# A minibinder for the putative integrase/recombinase y4qK

The target is the bacterial putative integrase/recombinase y4qK.

Target sequence: MGRLFGSLFHQTEELVMTPLRQRMSEDMQVRNFSLNTQLSYLRQVSLFARHFGKAPDLLGREDIRTYQVYLANEKKLAPNSIHIAIAALRFFFSVTLERDWVPAEVLPLPKKPQKLPIILSPDEVQHFLGCVLDLKHHAILTTCYAAGLRISEAVQLKPTDIDSQRMVVRVEQGKGQKDRYVMLSPKLLEILRDYWRMPRPKEWLFPGDRAGHPITRDAVGQACAKAHDLSRLSKPVTPHSLRHAFAVHLLEAGADVRTIQLLLGHRSLATTAHYLRIATNKVCATSSPFELLPRPAPTPPPAKPEYF

Starting binder: MLTKEERRERRRELLFEEFLPKYEELQEKLKEAKKKGESSKSIEKIKNKLRQVIVEFIEAWDKMDEED

The two are predicted to dock like this:
């Protein structure tokens, strides 16, 4: 708990204080900025200077514009994080350096003009999944769409995570965090059962080439790219776009908007016990958008013992 | 006063609280546009705004998990 004001009197990391850094620090202290804001702003100006390899007072308006583009396009920071960086630079140039090109002319990145979102339609998802020829790759990519899983979650699934009695999939969160549950559609269960008929190592639902290891995210990504090429869809398709399509299709089908929060892995500490109980009941009642997709004619199942 | 875990959960709650009013406003606009019989192009424009809001929320949500 670093709340003690005593920690404020020891400069973190014994950094070399340039005259400009010292001046900016004083300007913030006079204005009663919180310690967190002061440290954040100093860090942002330091990162800006390091990016160009120059003292920040040698940089100008066009350098800030270039840096904004870098933060958005290469570092891919969220808009709020970019806003904080730009706020720090506005303060530094207008208050500390007293430049006449004022903060109103150093704009945060504008909210981009409306680009049409690239969301696969239900028919496009069905077509894409039909182009995934390998049974394992088809099963895991279908799972990403039908249950809305991140690829990092899907690759870690175990056969025991498929609960056909409750019609849910258990998603382990790692680091001792509480598990979450997502819907298991009847159509997905059929696909998983067909996939599971093949002899396979039993440790992972989707085993990789290395014994004892699950399939890698890279392998799934490559399978996704191969199926995309075969599909000839002009829209890009990644495991992320399947998760996006899941959420959009679920909400367009009229699902309660709070259900998406639960399915994405909400972990509010204040409501953890309450949400876990509701999430189990809510997930069981909510239909996956995968149930709305058309299907090819089914193959008759052989009689096998079911593991899930 | 909050732990690291509690700060992360608060950020997720705030993200949803930011998303929800945007989503609900656009859903009401869509409902009104359908009732008034607005053009297919007008309705599709509202649907695309809804899709964008949903995707932005999911991307922000997933990015928080990566930062932790």
């Amino acid at each position: 708990m670093g709340r003690l004001f005593g920690s404020l009197f020891h400069q973190t990391e014994e950094l070399v204080m340039t005259p400009l850094r010292q001046r900016m620090s004083e300007d913030m202290q006079v204005r009663n900025f919180s310690l967190n804001t002061q440290l954040s702003y100093l860090r942002q100006v330091s990162l800006f200077a390091r990016h160009f390899g120059k003292a920040p007072d040698l940089l100008g308006r066009e350098d800030i514009r270039t840096y904004q583009v870098y933060l958005a396009n290469e570092k891919k920071l969220a808009p709020n994080s970019i806003h904080i960086a730009i706020a720090a630079l506005r303060f530094f140039f207008s208050v500390t350096l007293e430049r006449d090109w004022v903060p109103a002319e150093v704009l945060p990145l504008p909210k981009k003009p409306q680009k049409l979102p690239i969301i696969l339609s239900p028919d496009e998802v069905q077509h894409f999944l039909g182009c995934v020829l390998d049974l394992k790759h088809h099963a895991i990519l279908t799972t990403c769409y039908a249950a809305g899983l991140r690829i990092s979650e899907a690759v870690q699934l175990k056969p025991t995570d498929i609960d056909s009695q409750r019609m849910v999939v258990r998603v382990e969160q790692g680091k001792g965090q509480k598990d979450r549950y997502v819907m298991l559609s009847p159509k997905l269960l059929e696909i998983l059962r067909d996939y599971w008929r093949m002899p396979r190592p039993k440790e992972w639902l989707f085993p990789g080439d290395r014994a004892g290891h699950p399939i890698t995210r890279d392998a799934v990504g490559q399978a996704c790219a191969k199926a995309h090429d075969l599909s000839r869809l002009s829209k890009p398709v990644t495991p992320h776009s399947l998760r996006h399509a899941f959420a959009v299709h679920l909400l367009e089908a009229g699902a309660d908007v709070r259900t998406i929060q639960l399915l994405l892995g909400h972990r509010s500490l204040a409501t953890t016990a309450h949400y876990l109980r509701i999430a189990t009941n809510k997930v069981c009642a909510t239909s996956s958008p995968f149930e709305l997709l058309p299907r090819p004619a089914p193959t008759p199942p052989p009689a096998k013992p079911e593991y899930f | 006063m909050l732990t690291k875990e509690e700060r992360r959960e608060r950020r997720r709650e705030l993200l949803f609280e930011e998303f929800l009013p945007k989503y609900e406003e656009l859903q009401e606009k869509l409902k009104e546009a359908k009732k008034k019989g607005e053009s297919s192009k007008s309705i599709e424009k509202i649907k695309n705004k809804l899709r964008q809001v949903i995707v932005e929320f999911i991307e922000a949500w997933d990015k928080m998990d990566e930062e932790d």

Every structure and effect on binding described here comes from computation, not experiment.

## Contacts along both binder helices

The first design mutates Phe16 to Ile and Asn48 to Tyr, and it is predicted to bind worse than the starting binder, which remains the template (the best design so far). On helix 1, Phe16 lies against target Arg258 and Gln261, whereas Ile reaches only Gln261. On helix 2, Tyr48 gives up Asn's contact with target Leu116 and just grazes target Pro117. The binder also shifts, and either mutation could be responsible.

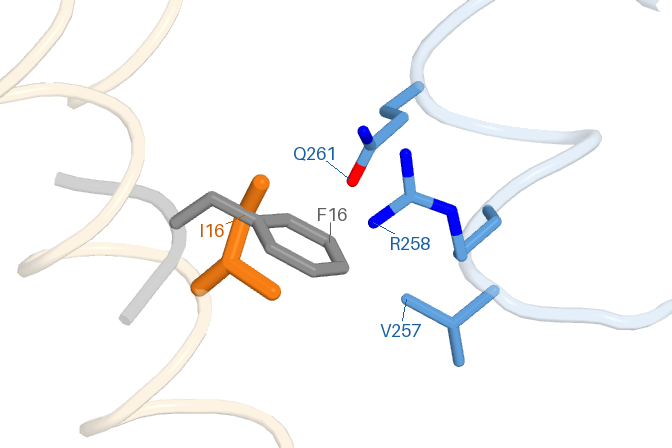
Phe16 to Ile beside target Val257, Arg258 and Gln261, with the old side chain gray, the new one orange and target residues blue. Dashes in these pictures mark polar contacts in a single prediction; only those that persist from model to model count as bonds in the text.

Changing Asp65 and Asp68 to Gly leaves predicted binding about the same, so neither mutation is kept. Asp65, late in helix 2, loses its salt bridge to target Arg150, while the terminal Asp68 has no stable contact to lose. The pose moves, but that bridge appears dispensable.

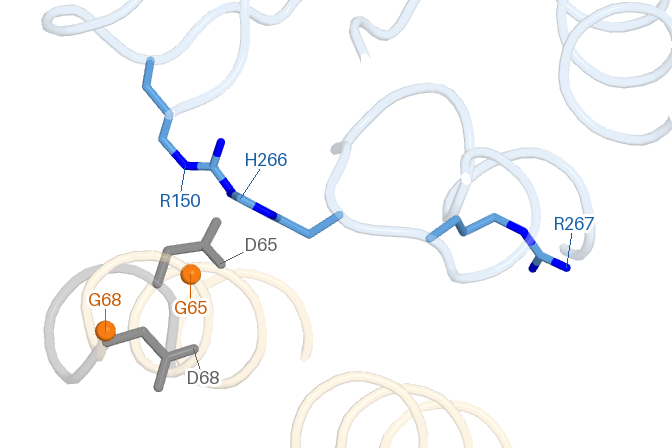
Asp65 to Gly and Asp68 to Gly, with target Arg150, His266 and Arg267.

With Phe16 to Gln and Val55 to Ala, the design scores far below the template. Gln16 trades aromatic packing for a hydrogen bond to target Gln261. Ala55, on helix 2, touches target Pro117 and Ile119 but lacks Val's contact with target His244. The binder repositions, and reduced nonpolar packing at either site may explain the drop.

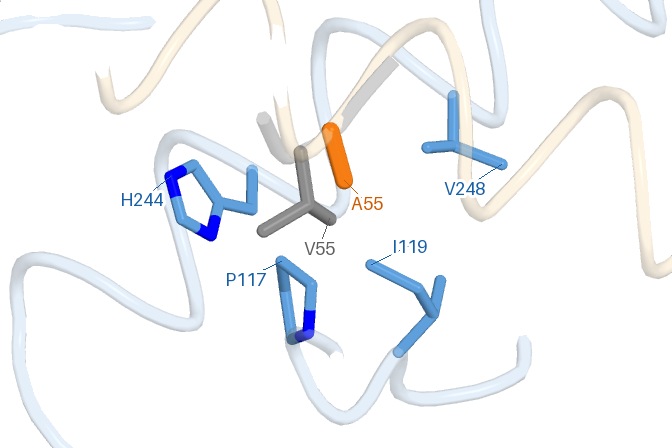
Val55 to Ala among target Pro117, Ile119, His244 and Val248.

Gln52 to Tyr with Phe57 to Ile is expected to give a much weaker binder. In the template, these helix 2 residues rest on target Pro117 and Leu264, respectively. The mutant cannot be placed reliably on the target, so its contacts offer no explanation.

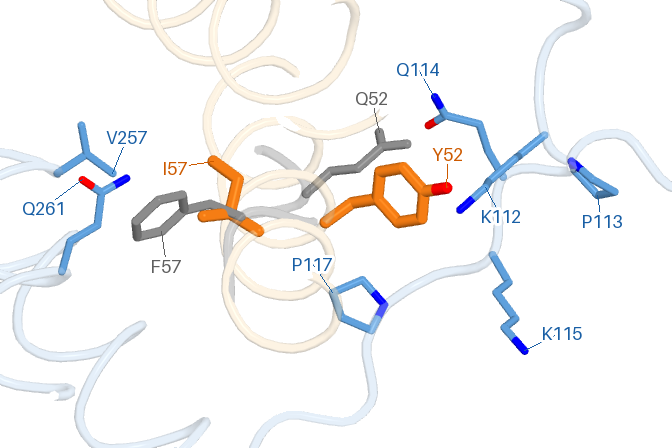
Gln52 to Tyr and Phe57 to Ile, with target residues including Gln114, Pro117, Val257 and Gln261.

## Helix 1 and its surroundings

Mutating Glu6 to Asp and Phe19 to Leu is predicted to impair binding severely. Position 6 makes no lasting target contact either way. Phe19 sits against target Val257, but the smaller Leu does not, and in the shifted pose binder Phe16 and Leu20 lose their partners too. The ring probably helps seat helix 1.

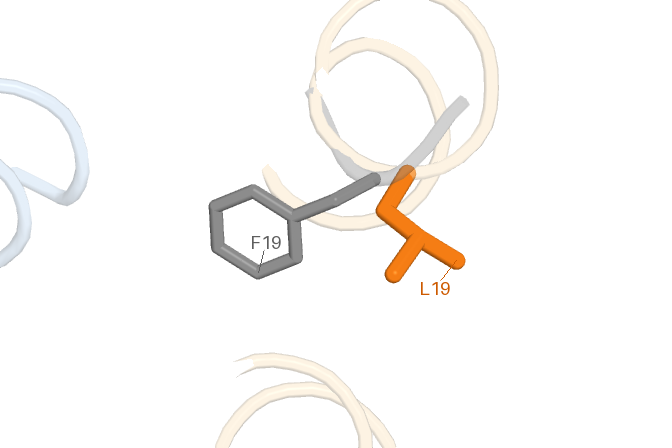
Phe19 to Leu, with the old binder overlaid on the new pose and no target residue near enough to draw.

The design with Glu17 to Gln and Pro21 to Arg outperforms the template in silico and replaces it. Neither position holds a steady target contact before or after, so direct contacts do not explain the gain. Proline lacks the backbone NH needed for helical hydrogen bonding, and removing it may steady helix 1, though the two mutations are not tested separately.

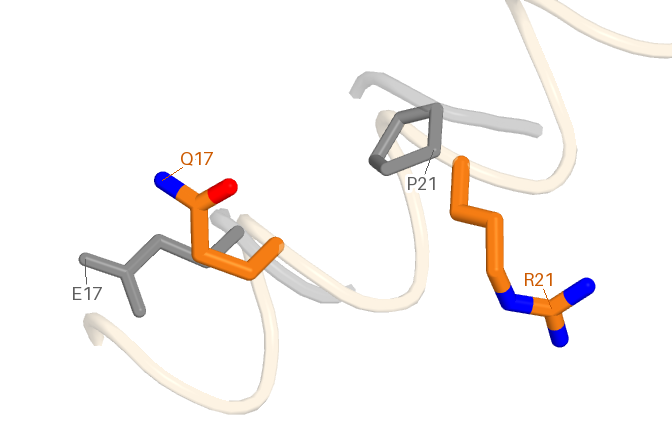
Glu17 to Gln and Pro21 to Arg, with no target residue close enough to show.

Arg12 to Lys plus Glu24 to Gly scores level with the new template and is set aside. Lys12 brushes target Gly265 and Arg267, where Arg has no stable partner. Gly24 gives up a salt bridge to target Arg258, apparently another optional charge pair.

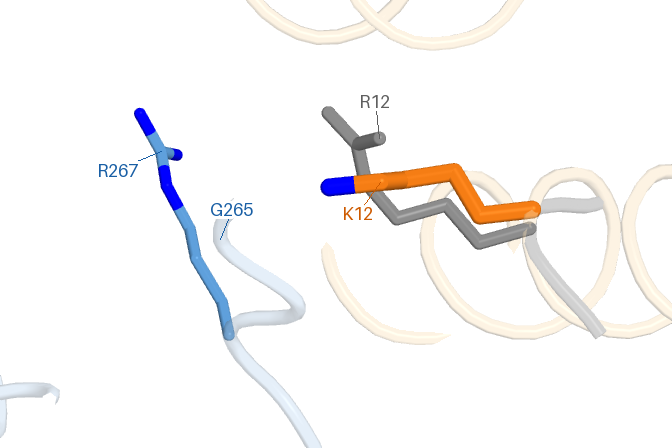
Arg12 to Lys near target Gly265 and Arg267.

## The target-facing side of helix 2

Shrinking Ile54 to Thr and Ile58 to Val has little predicted effect, and the template stands. Thr54 keeps Ile's contacts with target Ala247, Val248 and Leu251. Val58 loses target Ala247 but still meets target His244 and Leu264. Both replacements retain a beta-branched shape, which may be why they fit.

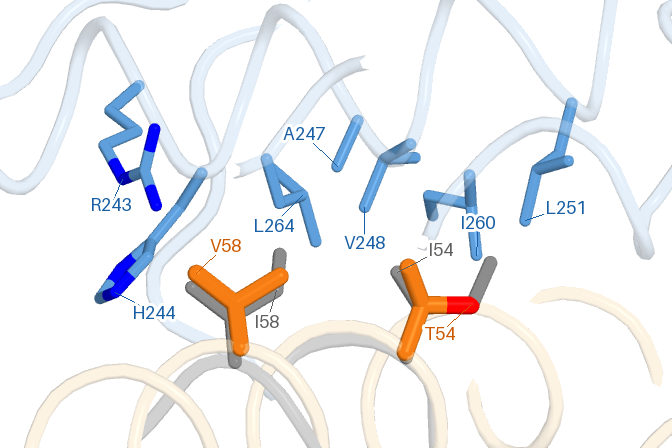
Ile54 to Thr and Ile58 to Val, with target residues including His244, Ala247, Val248, Leu251 and Leu264.

Val55 to Ile and Glu56 to His together are predicted to bind about as well as the template, which is retained. Ile55 holds target Ile119 and His244 but lets go of target Pro117. His56 loses Glu's glancing contact with target Gln114. There seems to be room for an extra carbon at 55, with no evident benefit.

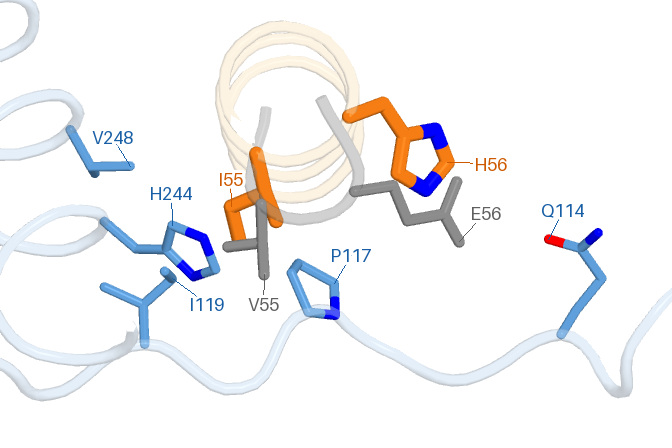
Val55 to Ile and Glu56 to His, with target Gln114, Pro117, Ile119, His244 and Val248.

A design carrying Arg11 to Ile and Arg51 to Leu underperforms by a wide margin in silico. Position 11, on helix 1, stays clear of the target. Arg51 both rests on target Val248 and forms a salt bridge with target Glu252. Leu preserves only the packing, and the binder shifts. The missing charge pair is the likeliest cause, although it is not isolated.

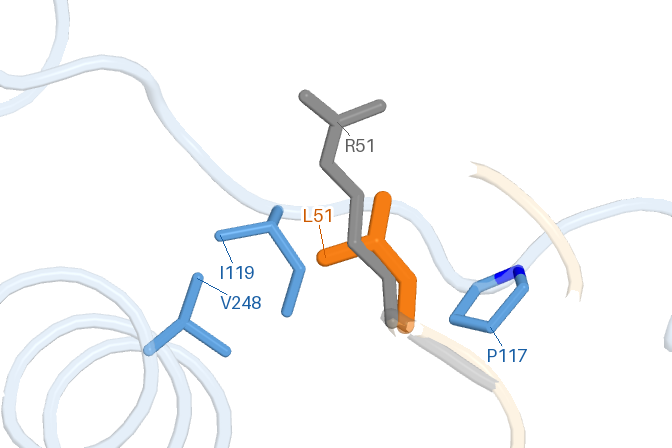
Arg51 to Leu with target Pro117, Ile119 and Val248, the old binder overlaid on the new pose.

Leu2 to Lys with Ile54 to Met is predicted to bind worse. Position 2, in the N-terminal loop, has no stable target contact. Met54 keeps Ile's partners and also reaches target Ile260, while helix 1 contacts rearrange and binder Leu20 leaves target Val257. Since Thr is tolerated here, the longer Met may disturb the fit despite touching more.

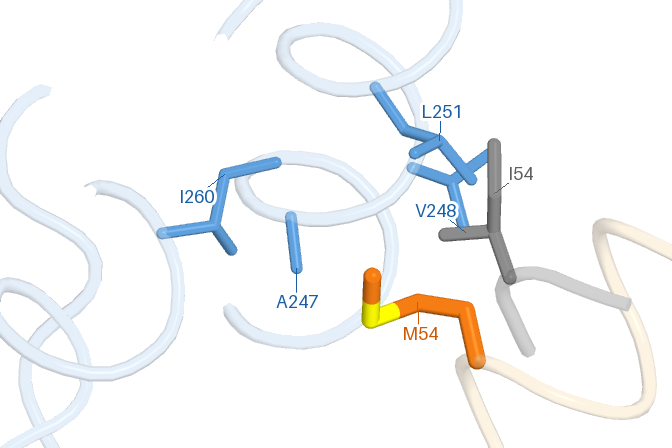
Ile54 to Met among target Ala247, Val248, Leu251 and Ile260.

## Around target Val257 and the Gln114 loop

Predicted binding hardly changes with Tyr23 to Trp and Gln52 to Val, and neither is adopted. On helix 1, Trp23 covers target Val257 as Tyr does. Val52 stays against target Pro117 but cannot make Gln's hydrogen bond to target Gln114. That bond looks inessential, although new contacts from binder Glu9 to target His266 and Ser268 could compensate.

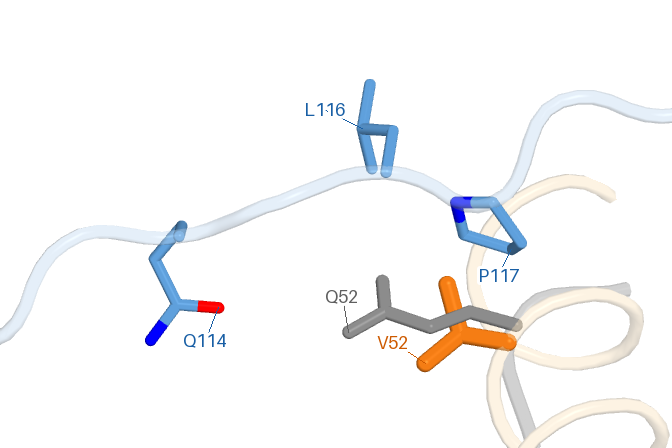
Gln52 to Val beside target Gln114, Leu116 and Pro117.

Phe16 to Met and Glu56 to Lys give a design on a par with the template in silico, so the template stays. Lys56, like Glu, only skims target Gln114. Met16 keeps target Gln261 and loses target Arg258. Losing Arg258 is therefore unlikely, by itself, to explain the earlier Ile16 and Gln16 results. A flexible, nonpolar side chain may suit the site better, or their partner mutations may be to blame.

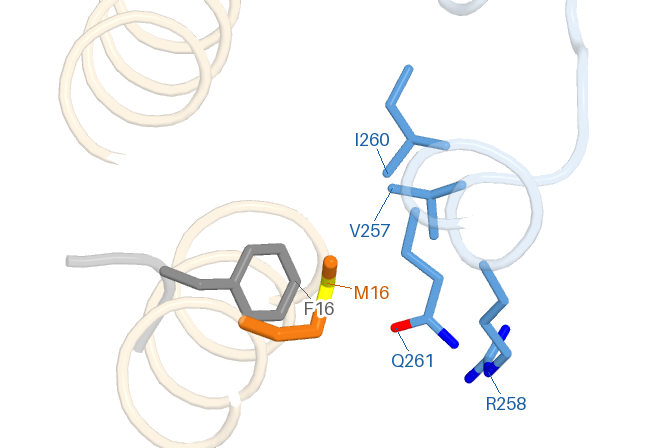
Phe16 to Met with target Val257, Arg258, Ile260 and Gln261.

Combining Glu56 to Arg with Ile58 to Val is predicted to improve binding, and this design becomes the template. Where Glu barely reaches target Gln114, Arg56 lies against target Gln114 and Pro117 and hydrogen-bonds to the backbone of target Lys115. Val58 again keeps target His244 and Leu264 and loses Ala247. Because Val58 also appears in a design with no gain, Arg56 is the more probable contributor. Its long guanidinium-tipped side chain engages this loop in a way that neither His nor Lys does.

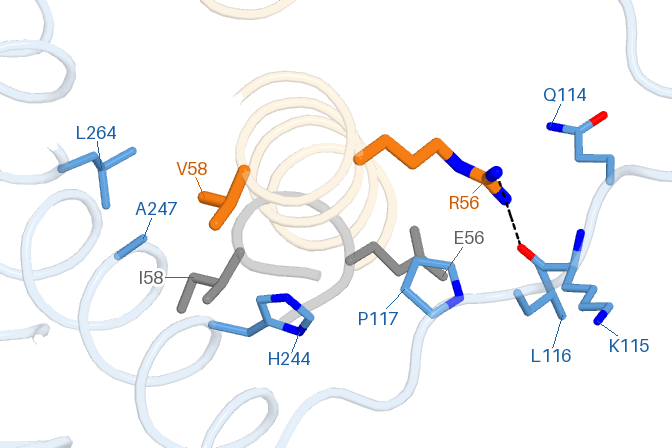
Glu56 to Arg and Ile58 to Val, with target residues including Gln114, Lys115, Pro117, His244 and Leu264.

## The helical patch and its edges

With Glu18 to Tyr and Phe57 to Ile, a far weaker binder is expected. On helix 1, Tyr18 exchanges a salt bridge to target Arg31 for a hydrogen bond to target Asp27 and packing on target Val30. Ile57 loses Phe's contacts with target Ile260 and Leu264, and binder Phe19 comes off target Val257. Both designs containing Ile57 fare very poorly, suggesting that the ring's reach matters, though each carries another mutation.

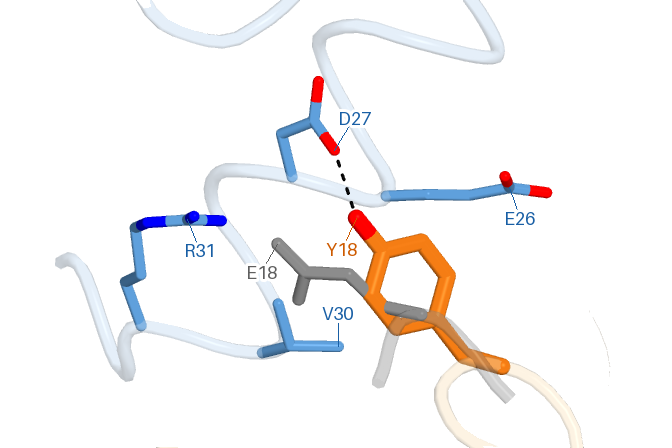
Glu18 to Tyr with target Glu26, Asp27, Val30 and Arg31.

Met1 to Ser with Ile54 to Thr scores about the same as the template and is not carried forward. The binder's first residue has no steady partner in either form. Thr54 retains target Ala247 and Val248 but this time misses Leu251, again suggesting tolerance for a smaller branched residue.

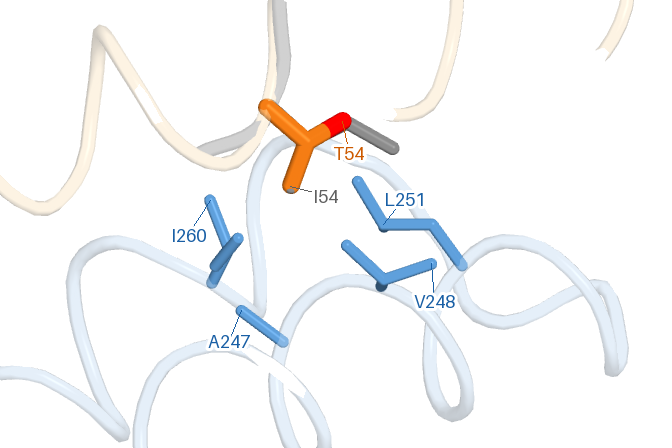
Ile54 to Thr with target Ala247, Val248, Leu251 and Ile260, the old binder overlaid on the new pose.

Mutating Arg7 to Glu and Leu20 to Val, both on helix 1, is predicted to leave binding essentially unchanged, so the template holds. The charge reversal at 7 involves no target contact. Val20 still meets target Val257, as Leu does, and binder Val58 slips off target Leu264 without apparent cost.

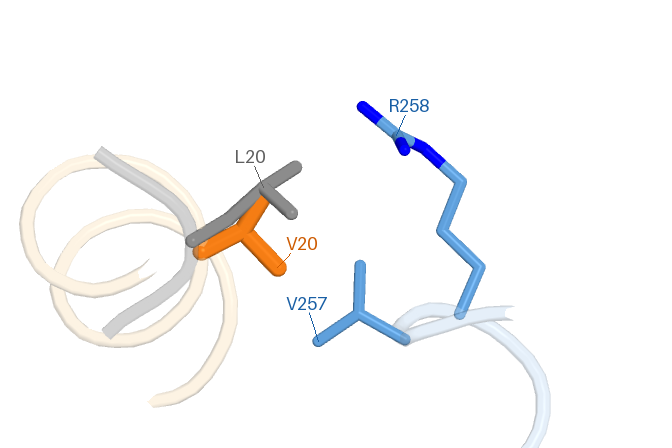
Leu20 to Val beside target Val257 and Arg258.

## The interface as a whole

The best design carries Glu17 to Gln, Pro21 to Arg, Glu56 to Arg and Ile58 to Val. It is predicted to bind far better than the starting binder, with a confidently modelled interface.

Final binder: MLTKEERRERRRELLFQEFLRKYEELQEKLKEAKKKGESSKSIEKIKNKLRQVIVRFVEAWDKMDEED

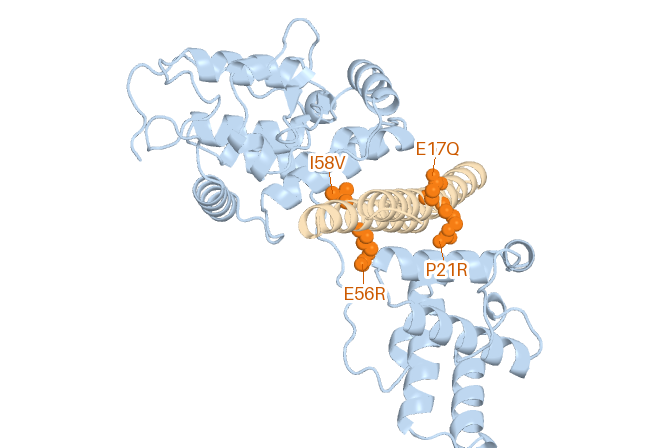
The final complex, with the target pale blue, the binder pale orange and side chains that differ from the start as orange spheres.

Since mutations come in pairs, preferences at single positions are inferences. The predictions favor aromatic rings at binder Phe19, against target Val257, and Phe57, against target Ile260 and Leu264. They also favor compact, branched side chains at binder 54, 55 and 58, over the target surface formed by Ile119, His244, Ala247, Val248 and Leu251. Binder position 16 accepts Phe or Met, 20 accepts Leu or Val, and 23 accepts Tyr or Trp.

Among polar contacts, the predictions favor binder Arg51 paired with target Glu252, and binder Arg56 reaching the backbone of target Lys115. The salt bridges from binder Glu24 and Asp65 seem expendable. Binder Trp61, against target Gln261, Leu264 and His266, and binder Asp62, paired with target Arg150 and Arg243, are present in both the starting and final interfaces but are never mutated.

Away from the target, the predictions favor Gln17 with Arg21, possibly because helix 1 loses its proline. The mutations they most strongly caution against are Phe19 to Leu, Phe57 to Ile and Arg51 to Leu, with less certain warnings about Ile or Gln at 16, Met at 54 and Ala at 55.